Side-chain swaps in a nanobody against MutT

The target is the 8-oxo-dGTP pyrophosphatase MutT, a NUDIX family enzyme from Rhodanobacteraceae: MNGIDAQRLRRAVRDLADPPAGDGWNTADLADALGDGPLRQAAVLVPFVRRGDDLSVLFTRRAGHLRTHAGQVSFPGGAIDADDADAVAAALRETEEETGILPADVEPFGFLDGFDTVSGYHVFPVTGFVRGGYLLRMQEAEVDEVFEVPLDFLLAPVNLRRERIDWRGKARTIYAYEWEGRRIWGATAAMLKNLIDRLERSA

The starting nanobody, numbered sequentially along its chain: QVQLQESGGGLVQPGGSLRLSCAASGSTFSSLILGWYRQPPGKQREWVATIFPDGRADYADSVKGRFAISRDNAKNTVYLQMNDLKPEDTAVYYCNALGPSGQSWGQGTQVTVSS

Computed backbone of the complex, before any changes:
């Protein structure tokens, strides 16, 4: 899947008019690992940065001094608030709050499939193109770093690590990447796996 | 790679209490999903409790109301407080961590509940 361009990405994702509905793509796998209560709603931006003819993906890393989730790599995002018009609005608001990247510098173009986390969120992954000249104004209390990984790296099968774990008595596969001393894992890596699967199906 | 070391196991009478500790090293502790599993004699390892980075805890039905999992991120330590112990709680208890390096296990600590 080398050389994936913007048009190819647009074909691989759900249309903005067709946000993911119902259970996440992984809900059946997690049925006996999730709590009994309803999942909280969250949205993330999956941000594809334009770098000439190439694309990269932007990530945040949580500040190392935080008491929880310190150093975790993720997409910008958070809980959908009652005042958000929709998941796209929530993703853009959270991206601006965390990184300073303005909604005007982001072109939302679709969704990946809905995704459930073991931590109890149903996540709407909003895909968007980010202007290469974006300006950072990181919220340093929460974010240590914003960095980019080439899309070609993320899409190369050799770079996606798969590990088998025992989760509450059942075998599960988890995904990870290593990039320049940074580990991308958990829900973030799982969403990238969903992107790969959608690209393969829409080839 | 996360290294895990359990302590606090031992012999206790039914109705007694024990507190297990698990010290973690070699990782950013605050991002780990931590848990306790146990392996009763002659049985497969089974899940006991999980504590997430945000402090939310889940328990197997067999221990709800008797066991409490907690974490102290400043000390890189997870605890399992076990109250009202019963003979069926006899097992080797394993600390578990899930994080960026995958899943790690401790070597286990024996808990024996016997009169």
């Amino acid at each position: 899947m080398n050389g994936i361009d913007a048009q190819r990405l647009r074909r691989a994702v759900r249309d903005l008019a067709d946000p993911p509905a119902g259970d996440g793509w992984n809900t059946a796998d997690l049925a006996d690992a999730l709590g009994d209560g309803p999942l909280r709603q969250a949205a993330v931006l999956v941000p594809f940065v334009r770098r000439g003819d190439d694309l990269s993906v932007l990530f945040t890393r949580r500040a190392g001094h935080l008491r929880t989730h310190a150093g975790q790599v993720s997409f910008p995002g958070g809980a959908i608030d009652a005042d958000d018009a929709d998941a796209v609005a929530a993703a853009l608001r959270e991206t601006e709050e965390e990184t300073g990247i303005l909604p005007a510098d982001v072109e939302p173009f679709g969704f990946l499939d809905g995704f459930d986390t073991v931590s109890g969120y149903h996540v709407f992954p909003v895909t968007g193109f980010v202007r290469g000249g974006y300006l950072l104004r990181m919220q340093e209390a929460e974010v240590d770093e914003v960095f980019e990984v080439p899309l070609d790296f993320l899409l190369a099968p050799v770079n996606l690590r798969r590990e088998r774990i025992d989760w509450r008595g059942k075998a599960r596969t988890i995904y990870a990447y290593e990039w320049e001393g940074r580990r991308i894992w958990g829900a973030t890596a799982a969403m990238l796996k969903n992107l790969i699967d959608r690209l393969e199906r829409s080839a | 790679q996360v290294q895990l070391q359990e302590s606090g196991g031992g012999l206790v009478q039914p109705g007694g209490s024990l507190r297990l500790s698990c010290a973690a090293s070699g990782s950013t502790f605050s991002s780990l999903i931590l848990g306790w599993y146990r392996q009763p004699p002659g049985k497969q390892r089974e899940w006991v409790a999980t504590i997430f980075p945000d402090g939310r805890a889940d328990y197997a039905d067999s221990v709800k109301g008797r066991f409490a999992i907690s974490r102290d991120n400043a000390k890189n330590t997870v605890y399992l407080q076990m109250n009202d112990l019963k003979p069926e709680d006899t097992a080797v208890y394993y600390c578990n961590a899930l994080g960026p390096s995958g899943q790690s296990w401790g070597q286990g600590t024996q808990v024996t509940v016997s009169s």

All structures and binding effects here are computed estimates that only experiments could confirm.

Does p.Pro100Ser reduce the nanobody's predicted affinity for the target? Yes, sharply. In the binder's CDR3 loop, Pro100 rests against the target's Arg183 and Trp185, and its backbone hydrogen bonds to Arg183. Serine keeps these contacts, so they don't explain the drop, though proline's ring may hold the loop in a useful shape. The starting design remains the reference, the best so far, on which each round builds.

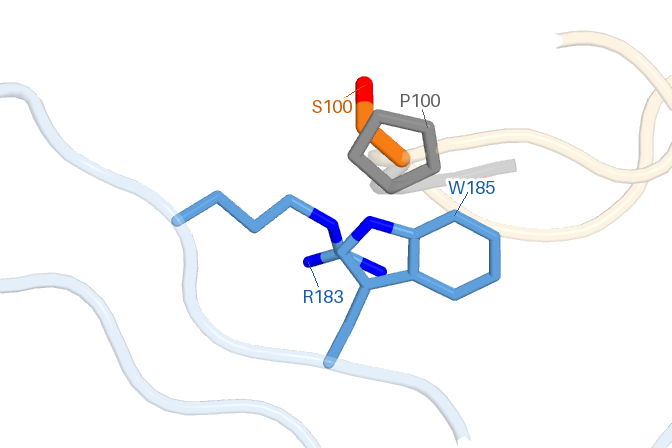
The p.Pro100Ser swap beside Arg183 and Trp185, with the old side chain in gray, the new one in orange and target residues in blue. The close-ups each come from a single predicted structure, whose polar contacts are dashed; the text goes by what most predictions agree on, which may be fewer bonds.

Is the p.Phe52Trp variant predicted to be a stronger binder than the reference? No, weaker. Phe52, in CDR2, lies against the target's Val118, Ser119 and Trp167. Tryptophan keeps the last two but loses Val118, and the binder's Thr50 loses its hydrogen bond to the target's Arg168. The larger ring may fit this spot poorly, and phenylalanine stays.

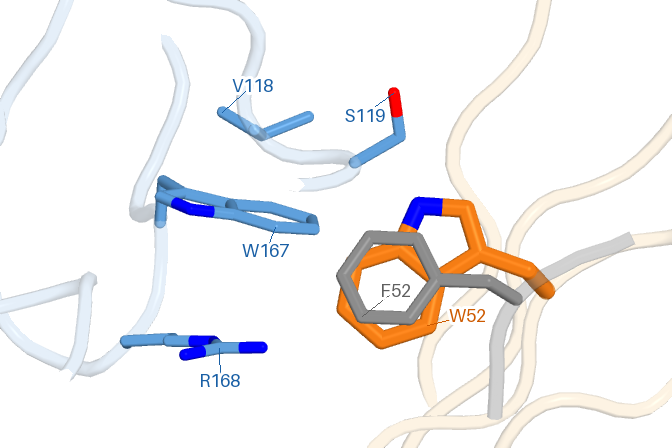
The p.Phe52Trp swap with the target's Val118, Ser119, Trp167 and Arg168.

What does p.Leu98Ile do to recognition of the target? Predicted recognition improves. Both side chains at this CDR3 position pack against the target's Ile165 and Trp167, a greasy surface suited to a hydrocarbon partner. The contacts alone don't explain the gain, but isoleucine branches closer to the backbone and may fit more snugly. This variant becomes the reference.

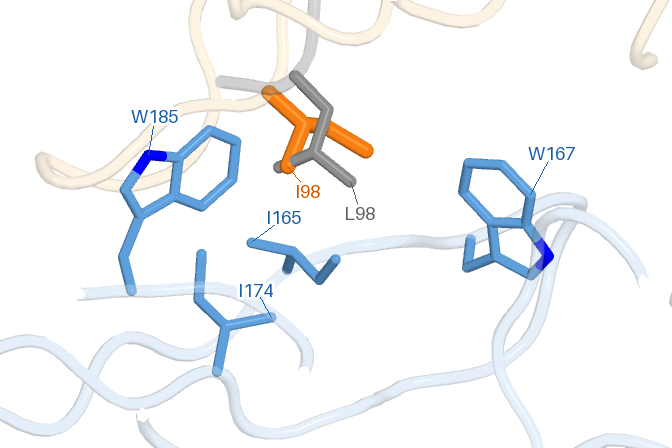
The p.Leu98Ile swap with the target's Ile165, Trp167, Ile174 and Trp185.

Can p.Ser31Arg/p.Thr50Ser be regarded as beneficial for engaging the target? No, the pair is predicted to be detrimental. In CDR1, Ser31 only grazes the target's Trp185, whereas arginine lies against the target's Gly71. In CDR2, serine retains the hydroxyl of Thr50 and its hydrogen bond to the target's Arg168. Neither change clearly accounts for the decline, and both are dropped.

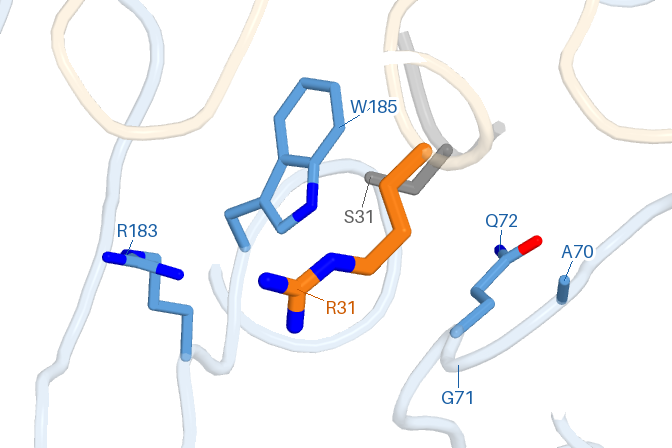
The p.Ser31Arg swap with the target's Ala70, Gly71, Gln72 and Trp185.

Does p.Pro100Leu improve binding, or is it a liability? It is a large liability in the prediction. Leucine still touches the target's Arg183 but trades Trp185 for Ala176. The binder's Thr28 gains a hydrogen bond to Arg183, while its Ser101 loses one, and its Thr50 loses the bond to the target's Arg168. With both a polar and a greasy replacement faring badly, proline's shape seems to be what counts, and it stays.

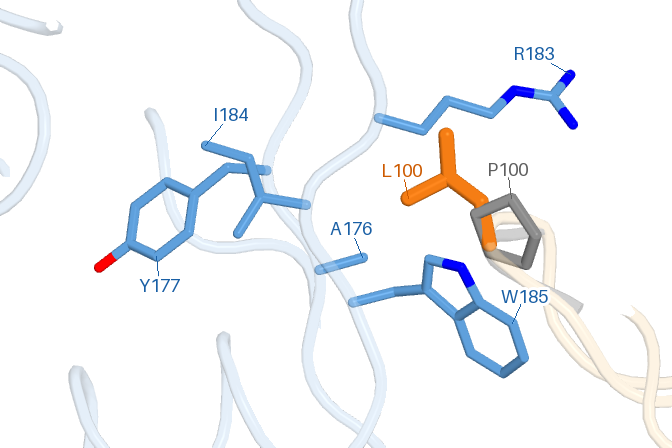
The p.Pro100Leu swap with the target's Ala176, Arg183 and Trp185.

Does p.Phe52Arg/p.Gly102Ala lower the expected affinity? Yes, greatly. In the reference, Phe52 sits against the target's Val118 and Trp167, and Gly102 in CDR3 brushes its Glu163, Ile165 and Ile174. The variant cannot be placed reliably on the target, so its contacts are unknown. A charge beside hydrophobic residues could be responsible, as could the loss of glycine's flexibility. Neither swap is kept.

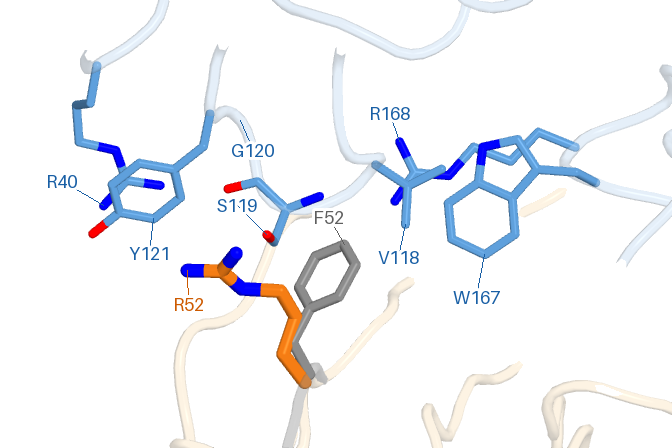
The p.Phe52Arg swap, laid onto the reference's pose, near the target's Val118, Ser119, Trp167 and Arg168.

Is the p.Ile98Arg variant expected to bind more strongly than the reference? No, more weakly. The binder settles into a different pose. In place of isoleucine's packing with the target's Ile165 and Trp167, arginine hydrogen bonds to the target's backbone at Leu34, Gly37 and Pro38, and leans on Leu34 and Gly37. The original hydrophobic patch probably has little to offer a charged group, so Ile98 stays.

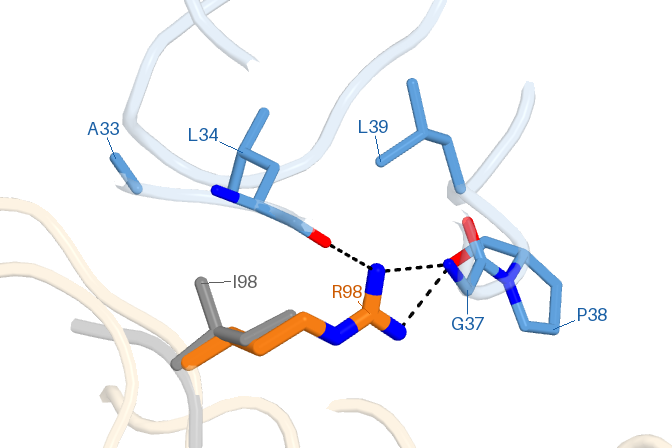
The p.Ile98Arg swap, with the old binder laid onto the new pose, near the target's Leu34, Gly37 and Pro38.

How does p.Asp58Arg/p.Gly99Asn affect recognition? Predicted recognition suffers badly. Asp58, in CDR2, forms a salt bridge with the target's Arg168, while Gly99 in CDR3 lightly touches the target's Ile174 and Trp185. No dependable pose emerges for the variant. Reversing the charge would set arginine against arginine, a plausible cause, but asparagine could also disturb the loop. The reference is unchanged.

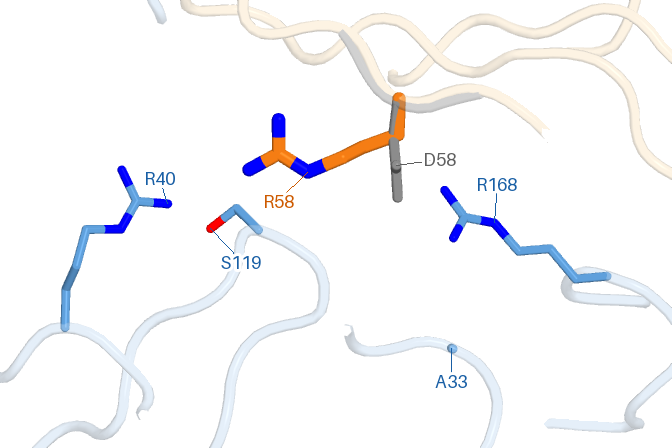
The p.Asp58Arg swap, laid onto the reference's pose, near the target's Arg40, Ser119 and Arg168.

Can p.Phe52Thr/p.Asp54Glu be considered helpful for engaging the target? Yes, the pair is predicted to be beneficial. In CDR2, the smaller threonine keeps the target's Val118 and lets go of Trp167. Asp54 rests on the target's Thr68, whereas glutamate, one carbon longer, hydrogen bonds to its His69 and Ser119. The binder's Ser30 gains packing with Thr68 and a backbone hydrogen bond with His69, and its Ser31 also meets His69.

There are costs: the binder's Arg45 loses a salt bridge to the target's Asp166, and its Tyr37 and Thr50 lose, respectively, packing and a hydrogen bond with the target's Arg168. A closer hold around His69 may outweigh these, though neither swap can be credited alone. Both enter the reference, joining Ile98.

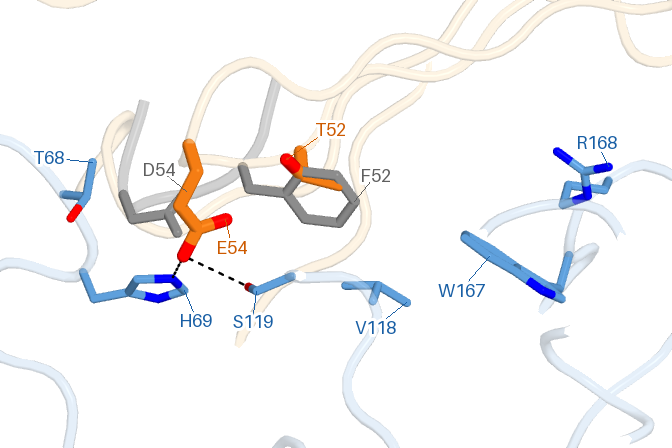
The p.Phe52Thr/p.Asp54Glu swaps with the target's Thr68, His69, Val118, Ser119 and Trp167.

Does p.Ser30Asp help binding or hinder it? It is predicted to hinder it. Ser30, in CDR1, nestles against the target's Thr68 and hydrogen bonds to the backbone at His69 and Ala70. Aspartate makes only glancing contact with those last two. The binder's Ser31 also loses the target's His69 and Trp185, and its framework Asn73 loses a hydrogen bond to the backbone of the target's Arg67. This close approach seems to need a small, neutral residue, and serine stays.

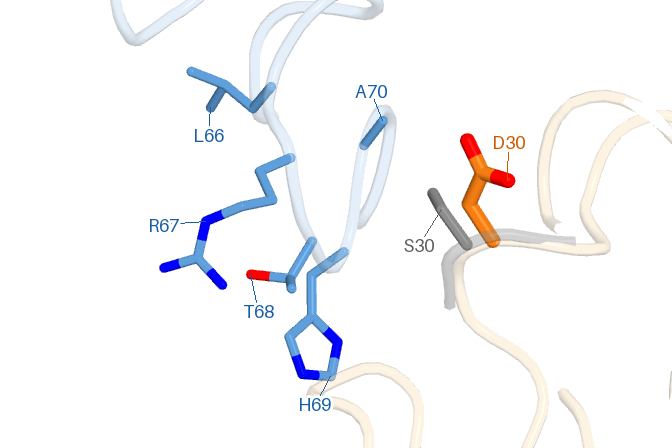
The p.Ser30Asp swap with the target's Arg67, Thr68, His69 and Ala70.

Does p.Ser30Phe/p.Gly102Ile reduce the computed affinity? Yes, by a wide margin. Phenylalanine lies against the target's Arg67 and Ala70 but lacks serine's hydrogen bonds, and the binder's Ser31 and Asn73 again lose their holds on His69 and Arg67. Isoleucine packs on the target's Glu163 and Ile174, which glycine only skims. The binder's Arg45 regains its salt bridge to the target's Asp166, and its Asp58 packs against the target's Arg168. These gains apparently cannot offset the loosened grip around His69, though either swap could contribute. Both are discarded.

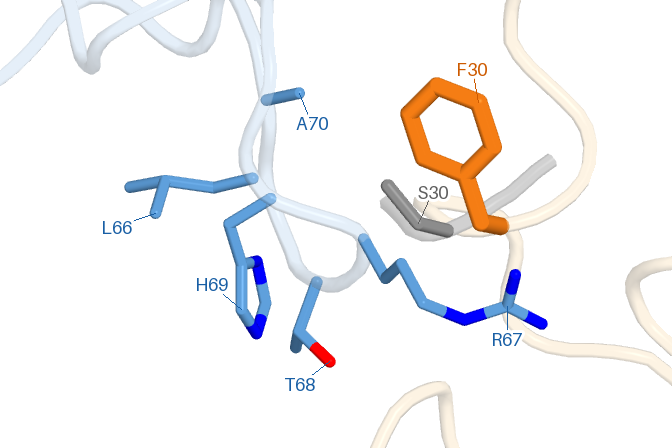
The p.Ser30Phe swap with the target's Arg67, Thr68, His69 and Ala70.

Is the p.Gly99Tyr variant a stronger binder than the reference? No, it is predicted to be far weaker. Glycine just brushes the target's Trp185, and tyrosine, for all its size, only brushes Trp185 and Ile174. The binder's Glu54 gains packing with the target's His69, but its Ser31 loses His69 and Trp185, and its Thr52 loses Val118. A side chain here may bend CDR3 or nudge the binder out of place, so glycine stays.

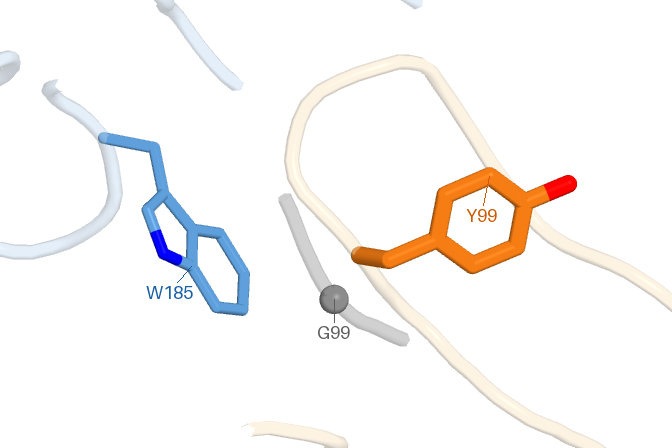
The p.Gly99Tyr swap beside the target's Trp185.

What effect does p.Gly99Trp/p.Pro100Asp have on recognition? Modelled recognition suffers severely. Like tyrosine, tryptophan makes only faint contact with the target's Ile174 and Trp185. Aspartate keeps proline's packing partners and forms a salt bridge with the target's Arg183, but loses the backbone hydrogen bond to it. The binder's Ser30 and Ser31 also lose packing, although its Asp58 gains some with the target's Arg168. Both positions have been sensitive on their own, and a new salt bridge does not rescue the pair, which is set aside.

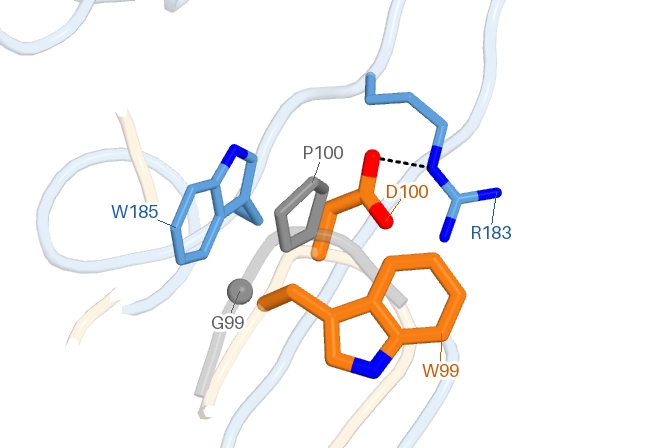
The p.Gly99Trp/p.Pro100Asp swaps with the target's Arg183 and Trp185.

Can p.Ile98Glu/p.Gly102Tyr be regarded as beneficial? No, it is predicted to be highly detrimental. Ile98 covers the target's Ile165 and Trp167, and Gly102 skims its Glu163 and Ile174, but the variant has no trustworthy pose to compare. Glutamate on a hydrophobic patch is a likely problem, echoing arginine at this position, and tyrosine may add crowding. The reference stands.

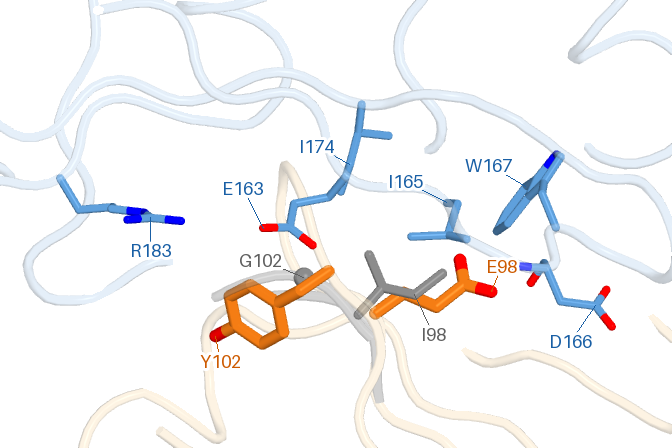
The p.Ile98Glu/p.Gly102Tyr swaps, laid onto the reference's pose, near the target's Glu163, Ile165, Trp167 and Ile174.

Does p.Ser30Tyr/p.Ile33Leu improve binding, or is it a liability? It is a predicted liability. Tyrosine rests on the target's Ala70, giving up serine's hydrogen bonds and its packing with Thr68. Also in CDR1, leucine touches the target's Val118 and Trp167 as lightly as isoleucine does. The binder's Ser31 loses His69 and Trp185, and its Pro100 loses the backbone hydrogen bond to the target's Arg183. Tyrosine is the likelier cause, though it is not tested alone, and neither swap is kept.

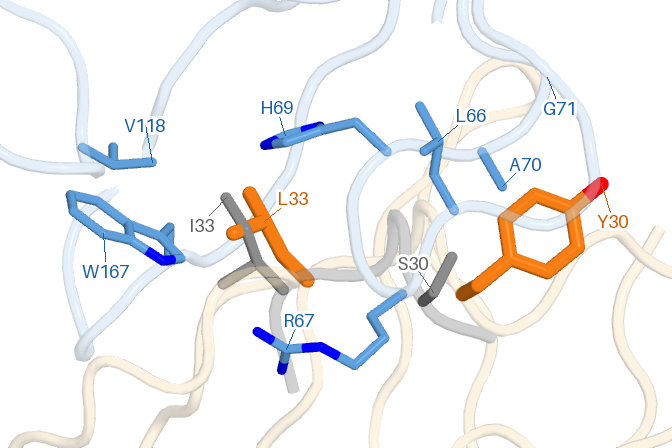
The p.Ser30Tyr/p.Ile33Leu swaps with the target's His69, Ala70, Val118 and Trp167.

The best design overall carries p.Phe52Thr/p.Asp54Glu/p.Leu98Ile. It is predicted to bind far better than the starting nanobody, with a confidently modelled interface.

Its sequence is: QVQLQESGGGLVQPGGSLRLSCAASGSTFSSLILGWYRQPPGKQREWVATITPEGRADYADSVKGRFAISRDNAKNTVYLQMNDLKPEDTAVYYCNAIGPSGQSWGQGTQVTVSS

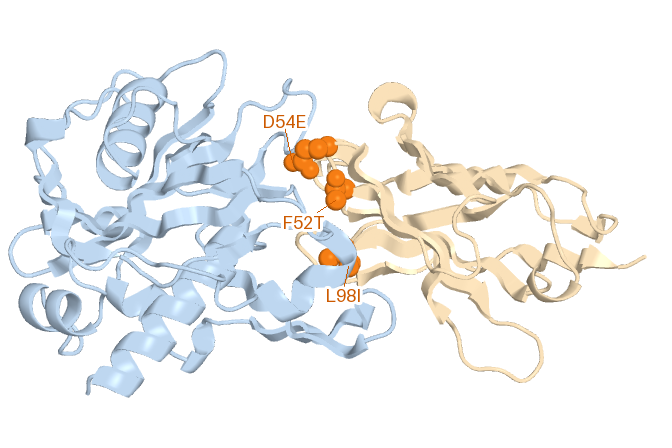
The whole final complex, with the target in pale blue, the binder in pale orange and the side chains that differ from the start as orange spheres.

What does this target want from a binder? Against its Ile165 and Trp167, the predictions favor a branched hydrocarbon at binder position 98, with isoleucine ahead of leucine. Beside the target's Arg183 and Trp185, they favor keeping the binder's Gly99 and Pro100. Along the target loop from Arg67 to Ala70, they favor a small, neutral, hydrogen-bonding Ser30, supported by Ser31, Pro53 and Asn73. A compact Thr52 on the target's Val118 and a Glu54 reaching its His69 and Ser119 are favored as a pair.

The modelled interface also has the binder's acidic Asp58 and aromatic Trp47 meeting the target's Arg168, with its Tyr37 and Gln103 hydrogen bonding to the backbone of the target's Asp166, though none of these is tested alone. The predictions argue against charge at binder position 98, tryptophan at 52, bulk at 99, replacing Pro100, and acidic or aromatic residues at 30. Enlarging Gly102 or reversing the charge at 58 also looks risky, although those swaps appear only in combination.